Substitutions in a minibinder against a plasmid recombination enzyme

The target is the plasmid recombination enzyme of Lachnospiraceae bacterium A2.

Target sequence: METKRRHIPTWLYKLGGRLDKQYAEIVSALSDINAFNAGKKRDKALELIAAWLPDVEKFSKEISKQQAYIDSLKERIGQESDYAGRMRDEKYEQELKVQKANQRIFELQKTNQQVERLLKKIPPEVLEELQKSNRNRAKER

Starting binder sequence: SRRRRRGGGDDEEDDREIKRLIKILKKDGKIARNLRRRARRDGSIDLLKELVRLFGKMLKNIIKVLKLSDN

All structures here are computer models, and the effects on binding are predicted from them rather than measured.

1. The substitution L59I, in the binder's second helix, gives a predicted loss against the starting design. Binder L59 rests against target L19, D20 and Y23, whereas the isoleucine candidate cannot be placed reliably. Since the two side chains are equally large, the cause may be isoleucine's branch next to the backbone, which restricts its fit within a helix.

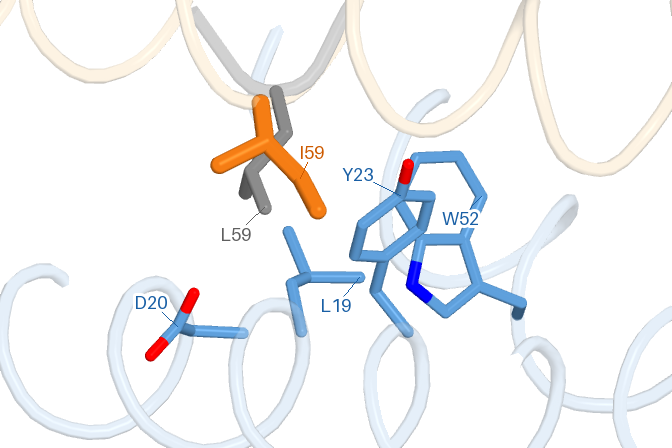
L59I overlaid on the earlier pose near target L19, D20, Y23 and W52, with the old side chain gray, the new one orange and target residues blue. Dashes in these pictures mark polar contacts in a single prediction; a bond that most other predictions lack is treated as absent in the text.

2. Pairing K26L in the first helix with L66V in the second, this candidate comes out behind in the prediction. In the incumbent, binder K26 hydrogen-bonds to target S64, and binder L66 lies against target Y13 and F59. Leucine cannot make that hydrogen bond, and valine has a shorter reach. Either could matter, but no dependable pose is available to tell.

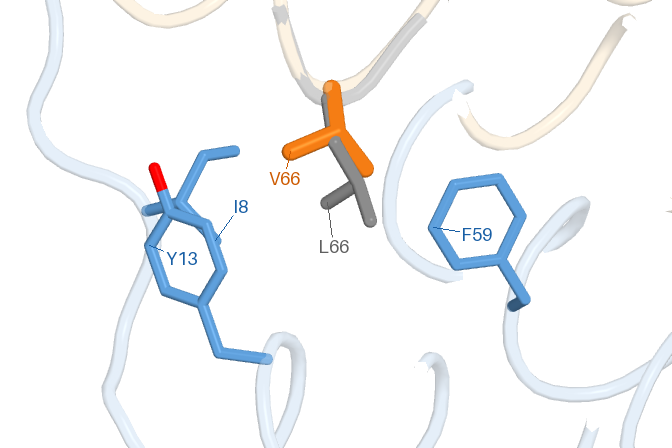
L66V superimposed on the earlier pose, with target I8, Y13 and F59.

3. With R2L near the binder's amino terminus and M58Y in the second helix, predicted affinity decreases. Binder R2 has no lasting contact with the target, while M58 leans on target W52. The candidate's placement is uncertain, but suspicion falls mainly on the exchange of a flexible interface methionine for a rigid ring.

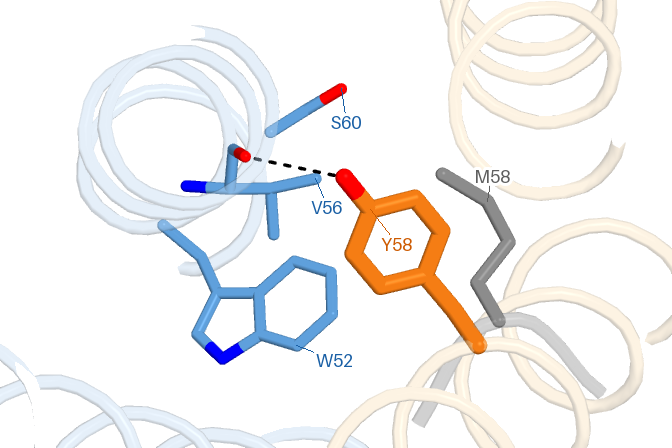
M58Y beside target W52, V56 and S60.

4. F55D, in the second helix, is strongly disfavored by the calculation. The phenylalanine occupies a hydrophobic patch formed by target Y23, I26, I49, W52 and L53, and the aspartate candidate finds no convincing pose. A carboxylate here would probably have to shed its water without a positive partner to compensate.

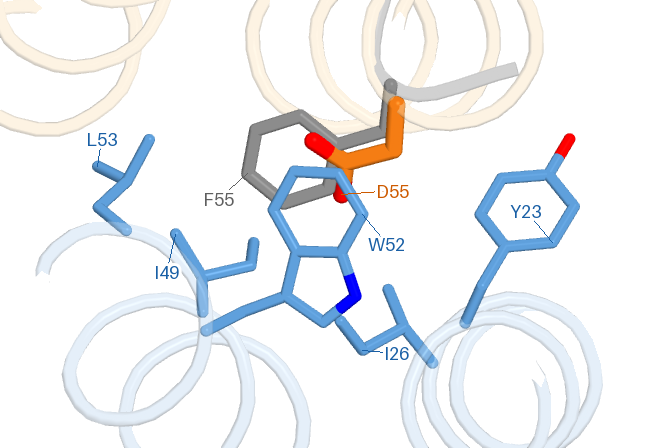
F55D laid onto the earlier pose among target Y23, I26, I49, W52 and L53.

5. R33D reverses a charge in the first helix and yields a predicted gain. Binder R33 forms a salt bridge with target E57, whereas D33 only grazes target L53. Elsewhere, binder R36 loses contact with target A50, and binder D11 gains a salt bridge to target R5. The local contacts do not explain the gain, though the distant ion pair may contribute. This candidate becomes the incumbent.

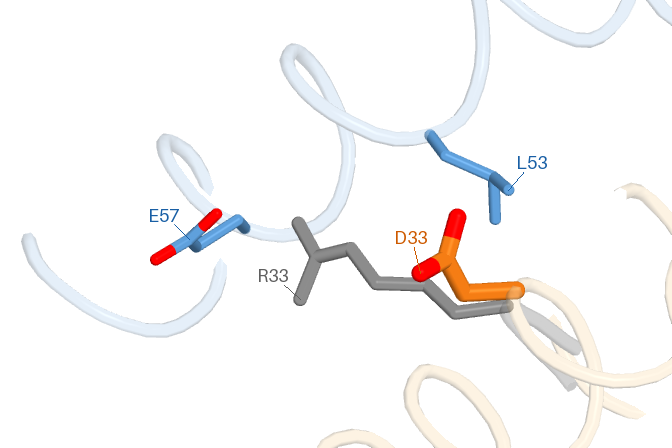
R33D with target L53 and E57.

6. Two loop substitutions, G43D between the helices and D70M near the carboxyl terminus, bring a large predicted loss. Binder D43 packs and forms a salt bridge with target R42, which the glycine scarcely reaches. Binder M70 lies against target Y13 but gives up the aspartate's hydrogen bond to it and salt bridge to target K4. Losing these polar links, or glycine's freedom in the turn, may outweigh the new ion pair.

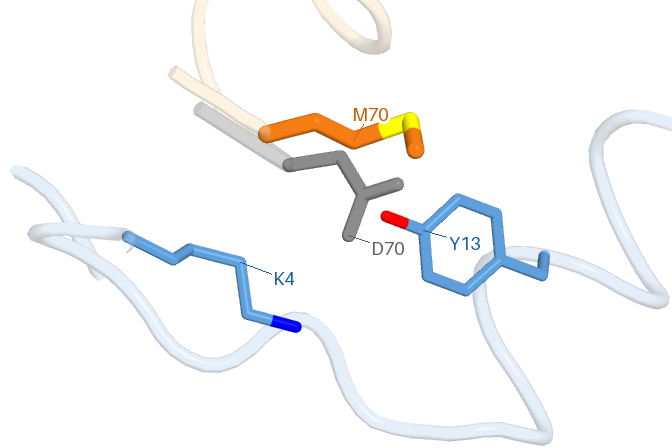
D70M with target K4 and Y13.

7. The candidate carrying M58F is predicted to bind much more weakly. No trustworthy pose shows what replaces the methionine's contact with target W52. Taken with the earlier tyrosine, this single substitution suggests that the site accommodates a slender, flexible chain more readily than an aromatic ring.

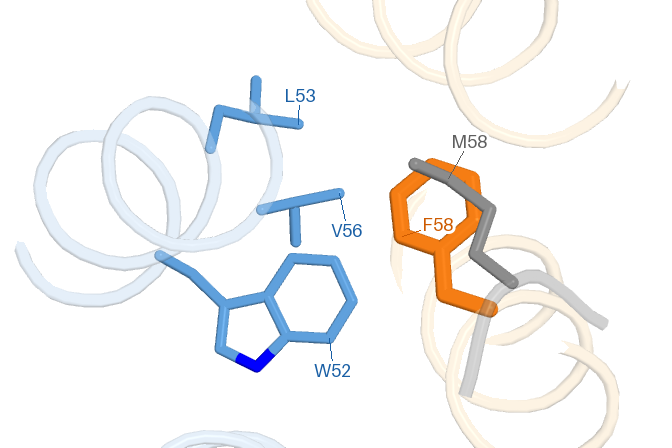
M58F overlaid on the earlier pose, with target W52, L53 and V56.

8. R40E in the first helix and L48A in the second come out far behind in the prediction. Binder R40 ordinarily lies along target L46, and binder L48 nestles among target L30, R42 and L46. Neither replacement keeps a steady contact. The binder shifts, losing interactions as distant as the salt bridge from its E12 to target K74. This end of the helix pair seems to anchor the pose, although the two substitutions cannot be separated.

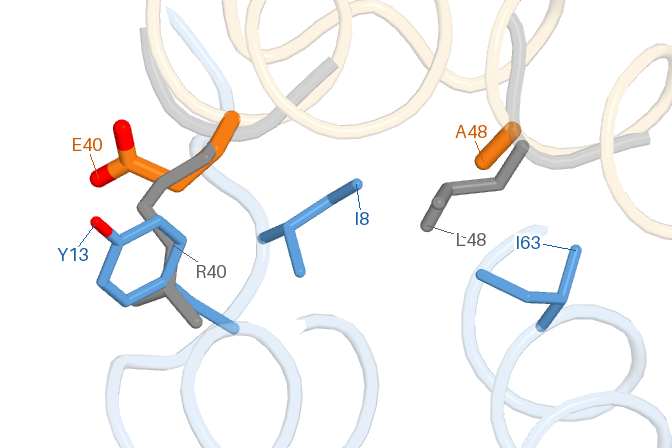
L48A and R40E, with the old binder laid onto the new pose and target I8, Y13 and I63 drawn.

9. Predicted affinity decreases when I18V in the first helix accompanies L68F in the second. Binder residue 18 packs against target R6 both before and after, and binder residue 68 remains at the edge of the same arginine. These contacts offer no explanation for the loss.

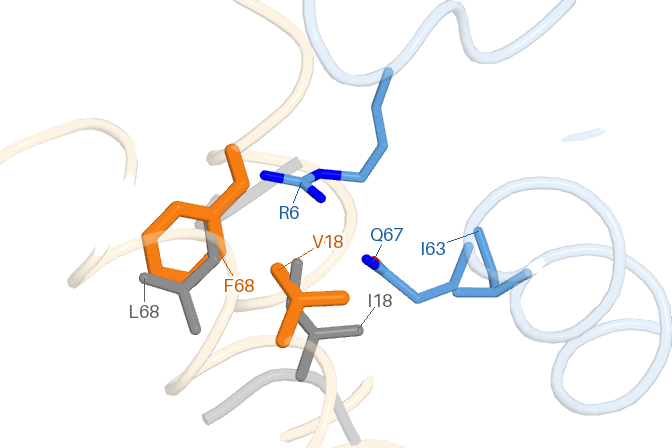
I18V and L68F with target R6, I63 and Q67.

10. E12Y and D15E, early in the first helix, are disfavored by the calculation. In the incumbent, both acidic residues form salt bridges with target K74, and binder D15 also pairs with target R6. The candidate adopts a different pose in which neither new residue holds a contact. D15E preserves the charge, so the cause may be its longer reach, the charge removed by E12Y, or both.

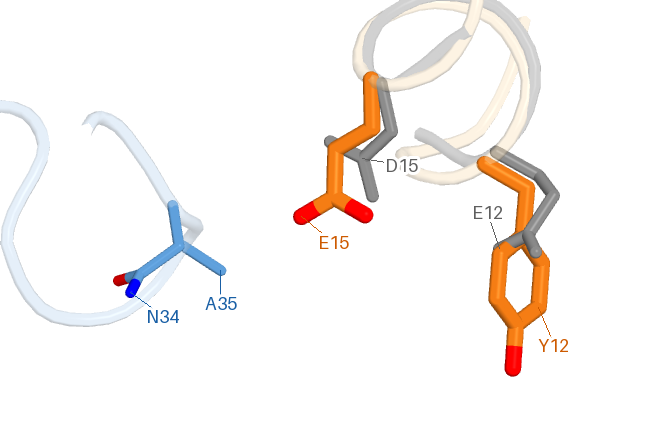
D15E and E12Y, with the old binder superimposed on the new pose and target N34 and A35 drawn.

11. I45N and L59D, both in the second helix, leave predicted affinity about unchanged. Binder I45 contacts target I33 and R42, while N45 merely brushes R42. Binder D59 loses target L19 but stays against Y23 and the like-charged D20. Some other packing disappears, yet binder R36, I62 and I63 gain contacts with target A50, L19 and D20, respectively. This redistribution may offset the polar substitutions. Neither is retained.

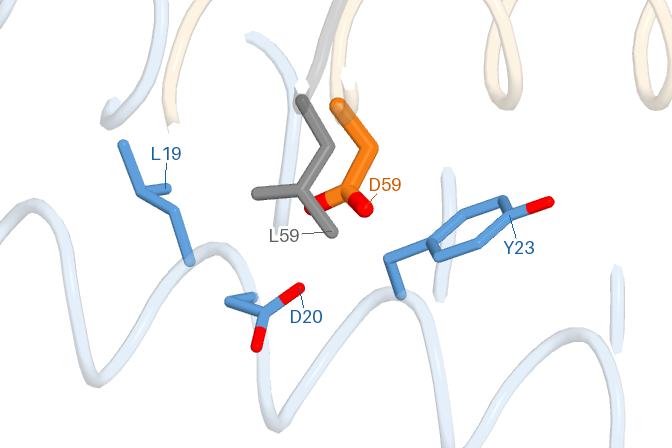
L59D beside target L19, D20 and Y23.

12. A large predicted loss follows from L25E and A32V in the first helix. Binder L25 lightly touches target F59 and S60, and E25 hydrogen-bonds to S60. Binder V32 loses the alanine's contact with target L53. The pose shifts, breaking salt bridges to target R5 and K74 and bringing binder D33 near the like-charged target E57, which now pairs with binder R36. A charge beside a hydrophobic surface, or a branched residue where alanine fits, could be displacing the helix.

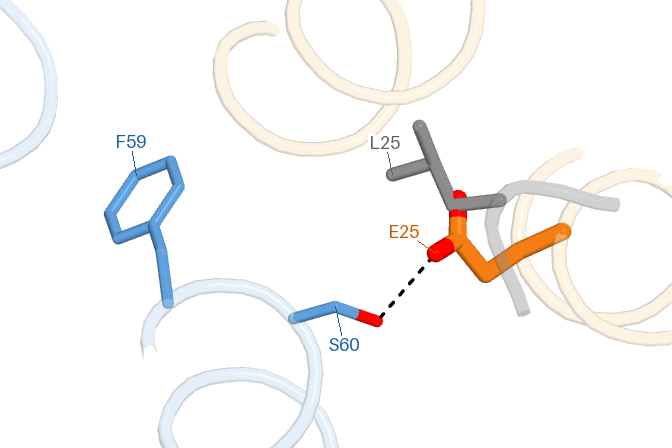
L25E with target F59 and S60.

13. With D11T and K19Q in the first helix, the binder is predicted to bind more weakly. Binder D11 forms a salt bridge with target R5, while binder K19 pairs with target D71 and lies against Q67. Neither neutral replacement keeps a stable contact, and the pose moves, losing hydrogen bonds to target S64 and Y13. The ion pairs plausibly help keep the helix in register.

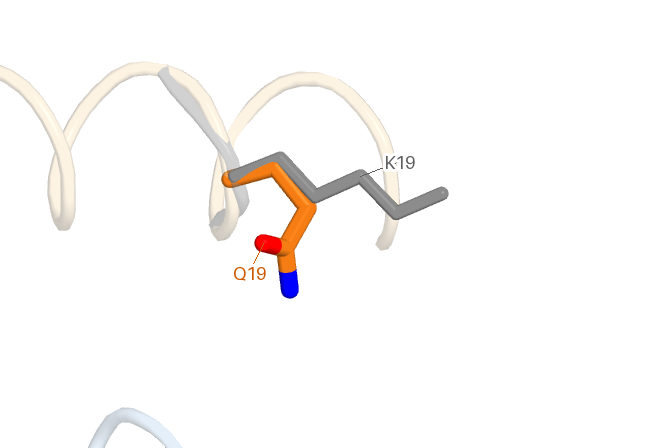
K19Q, with the old binder laid onto the new pose and no target residue near enough to draw.

14. I22N in the first helix and V65I in the second come out ahead in the prediction. Binder N22 preserves the isoleucine's packing against target S60 and I63, and adds hydrogen bonds to the S60 backbone and the S60 and S64 side chains. Binder I65 meets target F59 and I63, as the valine does, while binder L25 settles against target V56 and F59. An amide suits the serines, and isoleucine may fill its space better, but their contributions are not isolated. Both pass into the new incumbent, alongside R33D.

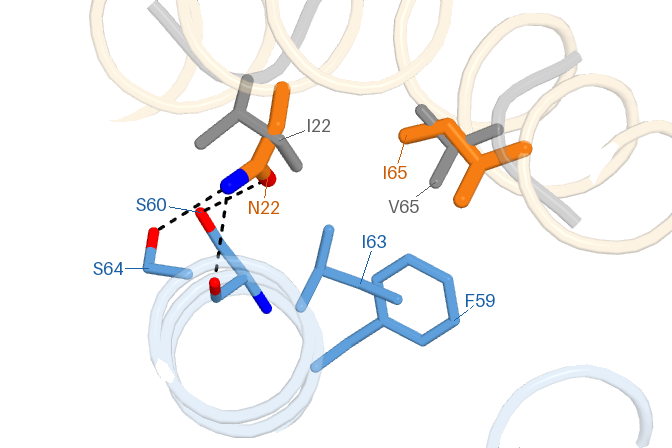
I22N and V65I with target F59, S60, I63 and S64.

15. On combining K26Q in the first helix with F55A in the second, predicted affinity increases. Binder Q26 hydrogen-bonds to target S60 and S64, where lysine reaches only S64. Binder A55 retains target Y23 and W52 but relinquishes I26, I49 and L53. Contacts from binder R40 to target L46 and from binder I45 to target I33 also lapse. The added hydrogen bonding may outweigh the lost packing, or the smaller residue may let the helices seat differently. Either way the ring is dispensable here, suggesting that the trouble with F55D lies in the aspartate itself. The candidate becomes the incumbent.

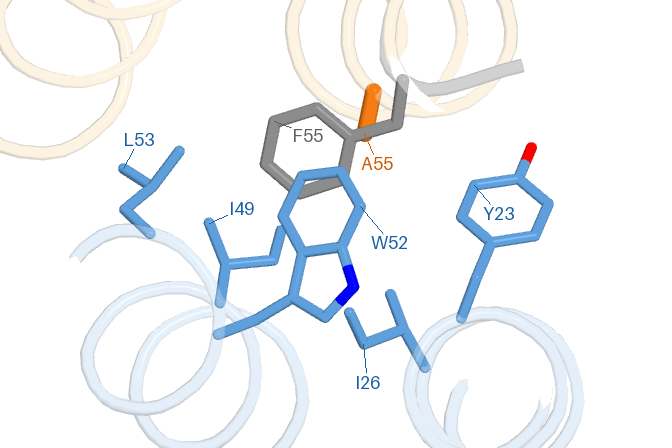
F55A among target Y23, I26, I49, W52 and L53.

16. L59R and L68D, in the second helix, finish roughly level with the incumbent in the prediction. Binder R59 keeps contact with target Y23 and trades the leucine's other packing for a salt bridge to target D20. Binder D68 loses a backbone hydrogen bond to target R6, as does binder V52 to target Y23. Meanwhile binder I62 and L66 pick up target L19 and G16, respectively. The exchanges appear to cancel, and the incumbent stays.

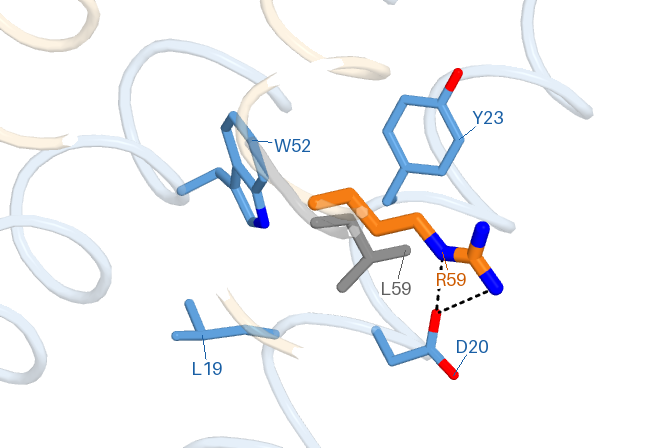
L59R with target L19, D20, Y23 and W52.

The best design overall is candidate 15, which carries I22N, K26Q, R33D, F55A and V65I. It is predicted to bind much more tightly than the starting design, and its interface is modelled with confidence.

Final binder sequence: SRRRRRGGGDDEEDDREIKRLNKILQKDGKIADNLRRRARRDGSIDLLKELVRLAGKMLKNIIKILKLSDN

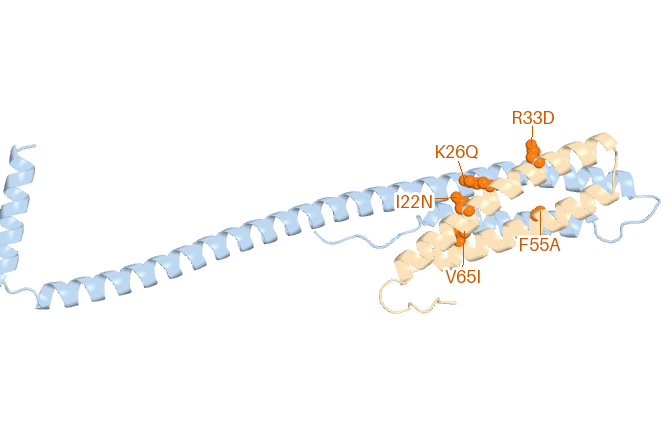
The whole final complex, with the target pale blue, the binder pale orange and side chains that differ from the start as orange spheres.

The predictions favor a binder that covers the target's long hydrophobic surface with aliphatic side chains. Binder L48 sits among target L30, R42, A45 and L46, a flexible M58 meets target W52 and V56, and binder L25, I62, I65 and L66 gather around target F59. Alanine suffices at binder positions 32 and 55. Position 59 accepts leucine and, in the combinations tried, either charge.

Where the target is polar, the calculation favors matching partners: amides at binder positions 22 and 26 facing target S60 and S64, aspartate at 15 for target R6 and K74, and lysine at 19 for target D71. Aspartate is preferred to arginine at binder position 33, despite the salt bridge forfeited.

The clearest things to avoid in the binder, on these predictions, are aspartate at 55, an aromatic ring at 58 and isoleucine at 59. Paired substitutions argue more tentatively against shortening L48, charging position 25, enlarging A32 or neutralizing the first helix's charges opposite target R5, D71 and K74.